The surface this antibody Fv covers on its target, a metallopeptidase family protein from Eubacteriales, combines an acidic helical stretch, an adjoining strand and neighboring loops. All structures and effects described here are computed, and none has been confirmed by experiment.

Target: MSELNFPSVEVIENILSEIIDEIPEPFFEGLNGGIILVESPKPHPQSQAQLPLYIMGEYVSNALGKQIKIYYGSFKKVHPDASLESLKALLKHTLIHEFTHHLEYRAGLRDLEIQDAKDLQHYKSKLKG

Starting design: VH: EVQLVQSGAEVKKPGESLKISCKGSGYTGKFSYMHWVRQAPGQRLEWMGSINLRTGKPAYNQKFKDRFVFSLDTSVSTAYLQISSLKAEDTAVYYCARLKLSNTFYWGQGTTVTVSS VL: DIQMTQSPSSVSASVGDRVTITCSASQGDSDPLNWYQQKPGKAPKLLIYHADKLKSGVPSRFSGSGSGTDFTLTISSLQPEDFATYYCQYGLGTIATFGGGTKLEIK

Structure prediction before any mutation:
């Protein structure tokens, strides 16, 4: 019955879509694999039964390209009682963190990427509310 | 429930062109992809490519780069597949499919295209 | 490029039989592997997403398993309405790849 307090995958998908729509298009440059919401939790390799540790999101580079994964199951495990408002803030924080990895990767490849990192850092400072 | 509604069946002759529409609600300005998938009679599903619903930037399967054009009219929430210089082997059902964040598809009902002399 | 190899290409089976369909990716890390059912004249219908998650409203006789490069769809007790073509699907954002399909026919 823990699921009574946690929104469905569909609700979280809608919230994440709203957050994604707010991100400026230049930030998506080179992110050809997009953003995926994964229903399963992802335990951290260092996770222990007494003190579970979960990966909330990750930036992945594979044969097809660059992708951000957000783990719905990890949010459900770590924040089972969070309000929708709290979940939106947590999802946004996680997503911006993964975009930071993407932008840091890009910063090594182009002269203009330093400004993108500064813009993201400014944006991140506003998320610490 | 989101639905994708495609334009009706087409009967064409070789050398002609056509434009299939795929209308949905609520995807204007959203970060997502519309995919196009072809299925010739009795054949497997064949991925043709996709178009970014925010930017209109297409990505094509190499096989479909020649005579196939994806486009987007955000003012009416409609994606288009244009096929020029039609050939008999273009006879197929053409599906649009919108990618969800779960990396699964909402499918249109399909548009049957028949190309015969 | 990721290639999806689906087998068998066809299966002849009877109502009540157990049917297993496999899908292999040419490269690992194919987490968002999905299974679809398609009946003639209809758009594909999602059965299983993310390898092992049953879509709401799909009968429990359908199940999925696997990880990495190798995935399996199982129908535990075949019903008349299950005679269809089944596809695995993998994709990232701008790209999708479908398996070659498995046509499940009545024996």
């Amino acid at each position: 019955m823990s699921e009574l307090n946690f929104p469905s995958v569909e609700v979280i998908e809608n919230i994440l879509s709203e957050i994604i729509d707010e991100i400026p298009e230049p930030f998506f440059e080179g992110l050809n694999g997009g953003i995926i919401l994964v229903e399963s939790p992802k335990p951290h390799p260092q996770s222990q039964a007494q003190l579970p540790l979960y990966i909330m999101g990750e930036y992945v580079s594979n044969a097809l390209g660059k992708q951000i994964k957000i783990y719905y199951g990890s949010f459900k495990k770590v924040h089972p009682d969070a309000s929708l408002e709290s979940l939106k803030a947590l999802l946004k924080h996680t997503l911006i963190h993964e975009f930071t990895h993407h932008l840091e990767y890009r910063a090594g490849l182009r002269d203009l990427e330093i400004q993108d990192a500064k813009d993201l850092q400014h944006y991140k400072s506003k998320l610490k509310g | 429930e989101v639905q994708l509604v495609q334009s009706g069946a087409e009967v064409k002759k070789p050398g002609e062109s056509l434009k299939i529409s795929c209308k949905g609600s609520g995807y204007t300005g959203k970060f997502s992809y519309m995919h196009w998938v072809r299925q010739a009679p009795g054949q497997r599903l064949e991925w043709m490519g996709s178009i970014n619903l925010r930017t209109g930037k297409p990505a094509y399967n190499q096989k479909f780069k020649d005579r196939f054009v994806f486009s987007l009219d955000t003012s009416v929430s409609t994606a288009y597949l244009q096929i020029s210089s039609l050939k008999a082997e273009d006879t197929a059902v053409y599906y649009c499919a919108r990618l969800k964040l779960s990396n699964t598809f909402y499918w249109g009902q399909g548009t049957t295209v028949t190309v015969s002399s | 490029d990721i290639q999806m190899t689906q087998s068998p290409s066809s299966v002849s089976a009877s109502v009540g039989d157990r049917v297993t369909i496999t899908c292999s990716a040419s490269q690992g890390d194919s987490d968002p592997l999905n299974w679809y059912q398609q009946k003639p004249g209809k758009a594909p219908k999602l059965l299983i997403y993310h390898a092992d998650k049953l879509k709401s409203g799909v009968p429990s006789r359908f199940s999925g398993s696997g990880s990495g490069t190798d995935f399996t769809l199982t129908i535990s007790s075949l019903q008349p309405e299950d005679f269809a073509t089944y596809y695995c699907q993998y994709g990232l954002g701008t790209i999708a790849t479908f398996g070659g399909g498995t046509k499940l026919e009545i024996k």

Residues are numbered sequentially along each chain, rather than by an antibody scheme. Binder residues are labeled heavy or light.

## Heavy R54G

Our calculations indicate that heavy R54G disfavors complex formation. In the starting design, this CDR-H2 arginine forms a salt bridge with target E25 and a hydrogen bond to the backbone of target I23. Glycine keeps neither, and heavy F31 loses its backbone bond to target D21. Heavy K30 gains bonds to the target backbone at D21 and I23, but these apparently cannot replace the arginine. The starting design remains the current lead.

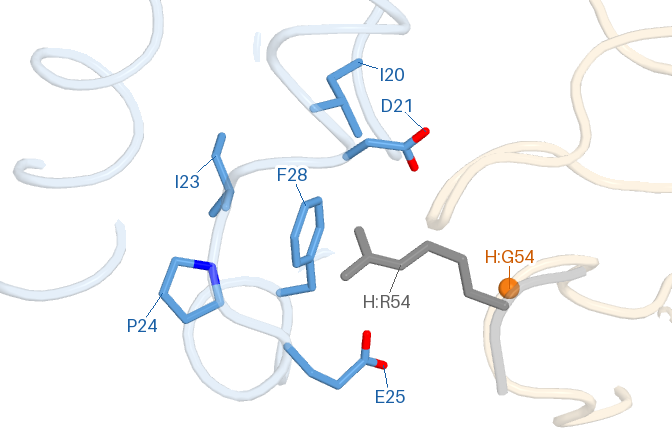
Heavy R54G, with the old side chain in gray, the new residue in orange and target residues, including D21, I23 and E25, in blue. Throughout, dashed lines are the polar contacts of just the one model drawn; only those that persist from model to model count as bonds in the text.

## Light H50I

The predicted grip of the light H50I variant loosens sharply. The CDR-L2 histidine only grazes target residues I36 to E39, whereas isoleucine rests against target V38. Heavy F31 gains contact with target I35 but loses its bond to target D21, and light Y49 stops packing against target E39. A branched, nonpolar side chain may suit this spot beside an acidic residue less well than a flat, polar ring. Histidine stays.

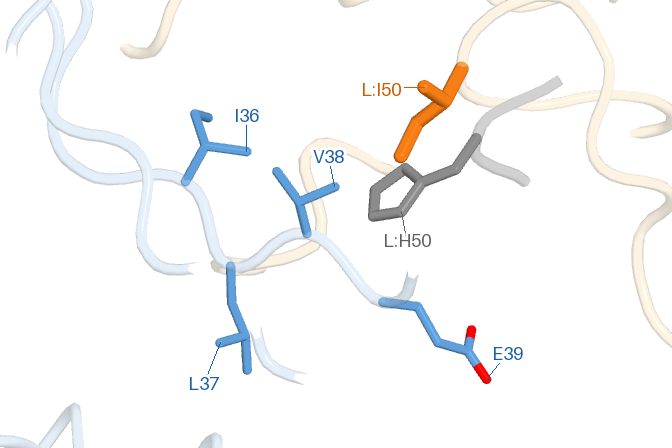
Light H50I beside target I36, L37, V38 and E39.

## Light T94R

Under light T94R, predicted affinity goes down. The CDR-L3 threonine lies against target N32 and hydrogen-bonds to its backbone through both main chain and side chain. Arginine keeps the packing without either bond, and light Y49 loses its packing on target E39. The long side chain probably disturbs the close approach of the two loops, and the mutation is dropped.

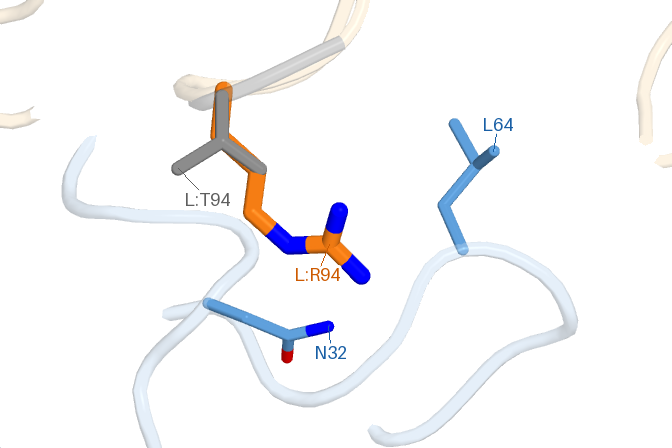
Light T94R with target N32 and L64.

## Heavy S102T

Heavy S102T is calculated to favor complex formation, and this variant becomes the current lead. The CDR-H3 serine brushes target E13, I36 and L37, and threonine adds only a faint contact with target V9. The extra methyl group might fill a little space or steady the loop, but the contacts alone do not explain the gain.

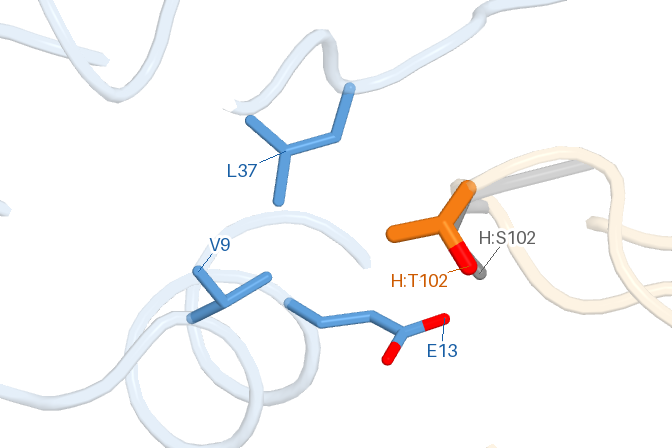
Heavy S102T near target V9, E13 and L37.

## Heavy Y27W

With heavy Y27W, the modelled grip neither tightens nor loosens appreciably. Neither aromatic ring makes lasting contact with the target from this CDR-H1 position, so the larger one seems to have nothing to engage. The current lead keeps tyrosine.

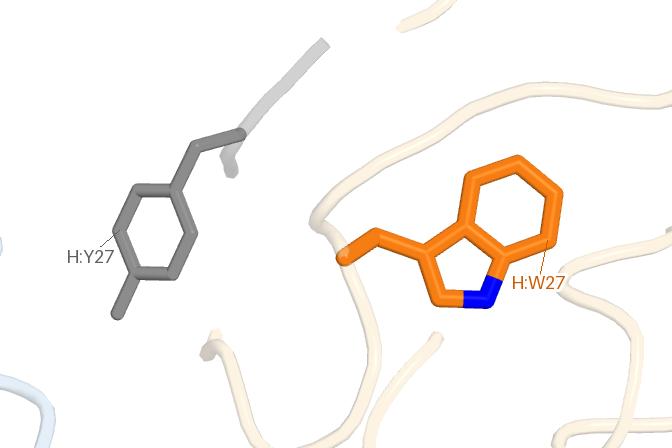
Heavy Y27W, with the old binder overlaid on the new pose and no target residue close enough to draw.

## Heavy G56S

Computed affinity holds roughly steady under heavy G56S. This CDR-H2 position has no stable target contact as glycine or as serine, and the added hydroxyl finds no partner across the interface. The mutation is not carried forward.

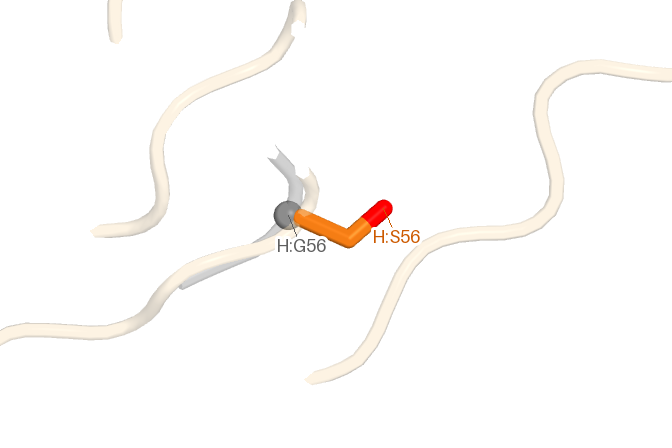
Heavy G56S, with no target residue near enough to show.

## Heavy N103D

Our calculations indicate that heavy N103D strongly disfavors complex formation. Both residues pack against target I36 from CDR-H3, so the contacts offer no explanation. Aspartate has nearly the shape of asparagine, which suggests that charge is the problem: a carboxylate is costly to strip of water beside a hydrophobic side chain, and the acidic target surface may repel it. Asparagine stays.

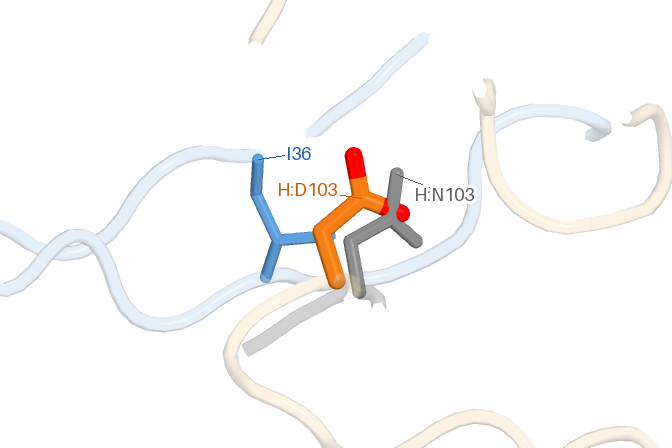
Heavy N103D against target I36.

## Light T94S

The predicted grip of the light T94S variant is about the same as that of the current lead. In the lead's model, threonine now only skims target N32, and serine does likewise. Taken with the arginine result, this suggests that a small hydroxyl-bearing residue fits here and that the methyl group matters little. Threonine is retained.

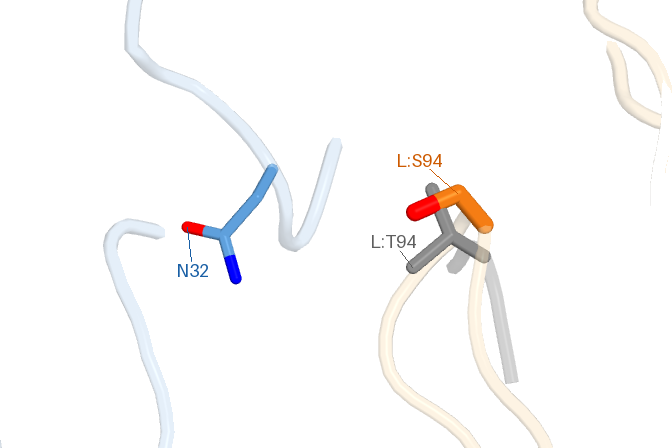
Light T94S next to target N32.

## Heavy K100R

Under heavy K100R, predicted affinity goes up, and the mutation joins heavy S102T in the current lead. Lysine and arginine at this CDR-H3 position both lie against target E13 and form a salt bridge with it, so no new contact accounts for the gain. Arginine's broad guanidinium group may simply meet the carboxylate with better geometry.

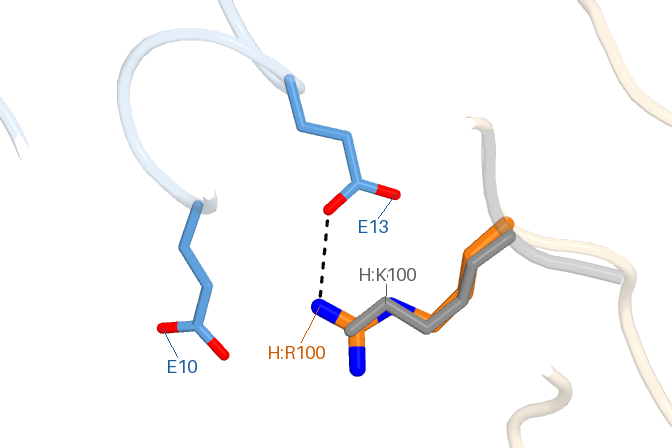
Heavy K100R with target E10 and E13.

## Heavy L101N

Heavy L101N is calculated to make complex formation far less favorable. The CDR-H3 leucine nestles among target E13, L16, S17, I20 and I35, between helix and strand. Asparagine preserves the backbone hydrogen bonds to target E13 and L37 and adds a bond to target S17, but packs only against E13. The new polar bond appears to be a poor exchange for covering this hydrophobic patch, and leucine stays.

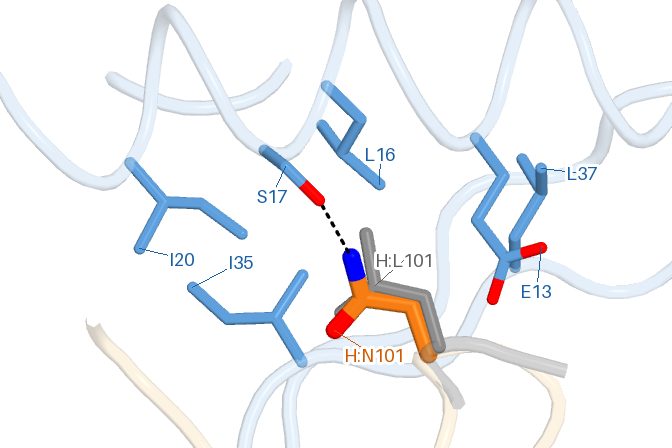
Heavy L101N among target E13, L16, S17, I20, I35 and L37.

## Light L92F

The modelled grip of the light L92F variant tightens. From CDR-L3, leucine touches target G33 and L64. Phenylalanine keeps both and extends across target N62, G65, K66 and Q67. Light Y90 also comes against target L64, and light G93 regains a backbone bond to target G33. The broad ring probably covers this target loop more fully and helps seat CDR-L3. The current lead now carries this mutation too.

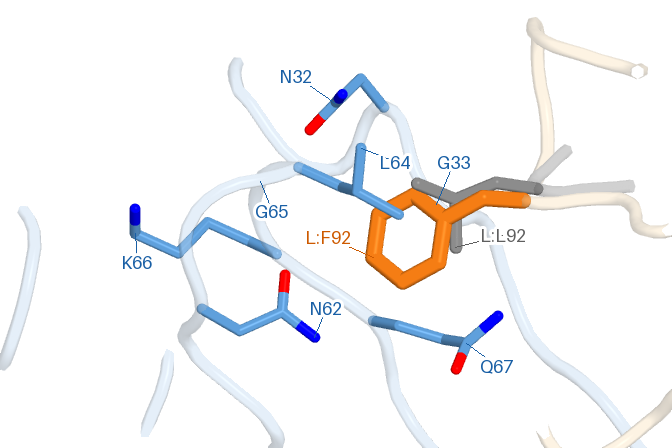
Light L92F with target G33, N62 and L64 to Q67.

## Light Y90V

Expected affinity holds about steady under light Y90V. Valine gives up the CDR-L3 tyrosine's contact with target L64, and hydrogen bonds from heavy F31, light G93 and light T94 disappear. Meanwhile, heavy Y33 bonds to the backbone of target L31, and heavy R54 and L101 add packing on target E25 and I35, respectively. These changes may cancel, or each may count for little. The current lead is unchanged.

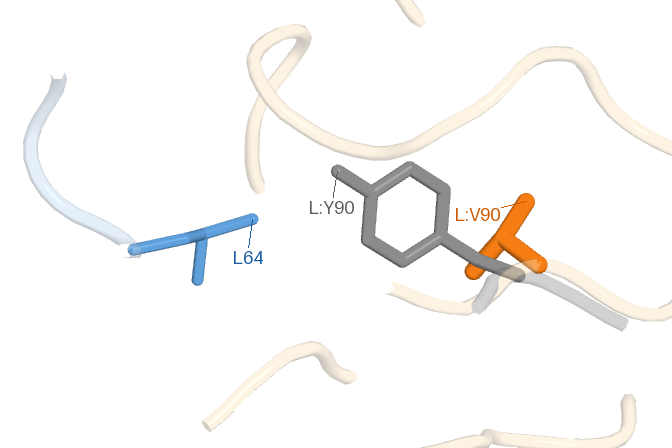
Light Y90V near target L64.

## Light F92V

Our calculations indicate that light F92V disfavors complex formation. Valine reaches only target G33 and L64, as leucine did. Backbone bonds from heavy K30, light G93 and light T94 to target D21, G33 and N32, respectively, are also lost. Both aliphatic residues fall short of phenylalanine, which supports the idea that the ring's reach matters. Phenylalanine stays.

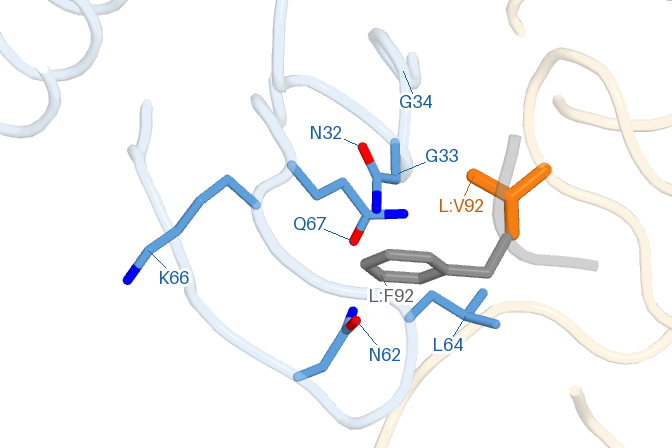
Light F92V with target residues including G33, N62, L64, K66 and Q67.

## Heavy T28L

With heavy T28L, the predicted grip is essentially unchanged. The CDR-H1 threonine rests on target N14, while leucine has no consistent contact. Heavy Y27 gains a hydrogen bond to target D21, and heavy F31 and R54 gain packing, but light T94 loses a bond to target N32. The contact with target N14 seems dispensable, and the mutation is not adopted.

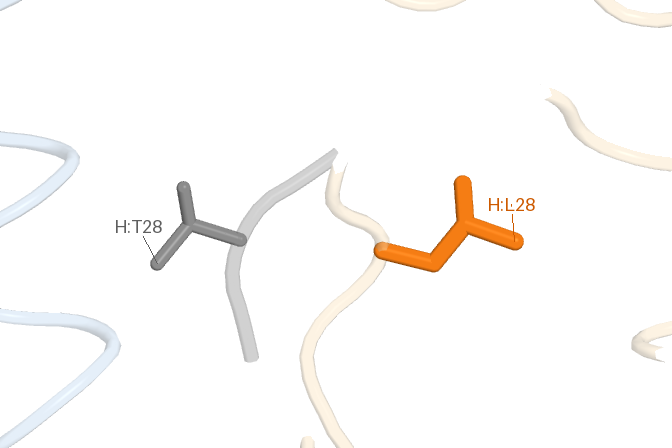
Heavy T28L, with the old binder superimposed on the new pose and no target residue within drawing range.

## What the predictions favor

The best design combines heavy K100R/S102T with light L92F. It is predicted to bind far better than the starting design, and its interface is modelled with confidence.

Final design: VH: EVQLVQSGAEVKKPGESLKISCKGSGYTGKFSYMHWVRQAPGQRLEWMGSINLRTGKPAYNQKFKDRFVFSLDTSVSTAYLQISSLKAEDTAVYYCARLRLTNTFYWGQGTTVTVSS VL: DIQMTQSPSSVSASVGDRVTITCSASQGDSDPLNWYQQKPGKAPKLLIYHADKLKSGVPSRFSGSGSGTDFTLTISSLQPEDFATYYCQYGFGTIATFGGGTKLEIK

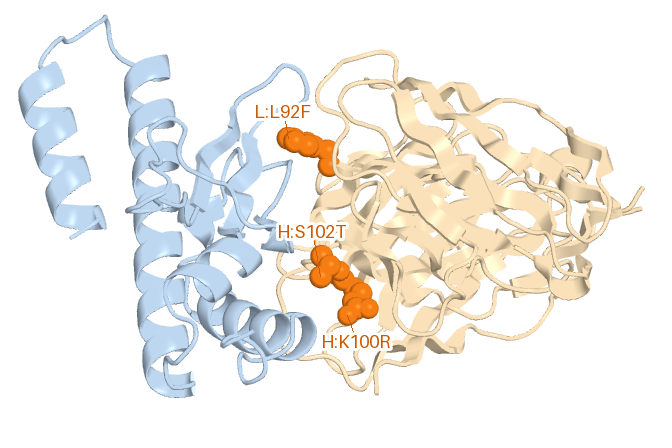
The whole final complex, with the target in pale blue, the binder in pale orange and the side chains of heavy K100R/S102T and light L92F as orange spheres.

Along the target's helix and strand, the predictions favor a CDR-H3 with hydrophobic leucine at heavy 101, threonine rather than serine at heavy 102 and neutral asparagine at heavy 103. Arginines at heavy 100 and 54 pair with acidic target E13 and E25. On the light chain, they favor an aromatic ring at 92 over the loop around target L64, a small hydroxyl-bearing residue at 94 beside target N32, and histidine at 50 beside the strand.

Heavy 27, 28 and 56 and light 90 tolerate the mutations tried without clear benefit. The predictions argue against a polar residue at heavy 101, a negative charge at heavy 103 and isoleucine at light 50 most of all, and also against removing heavy R54, shrinking light F92 or placing a bulky arginine at light 94.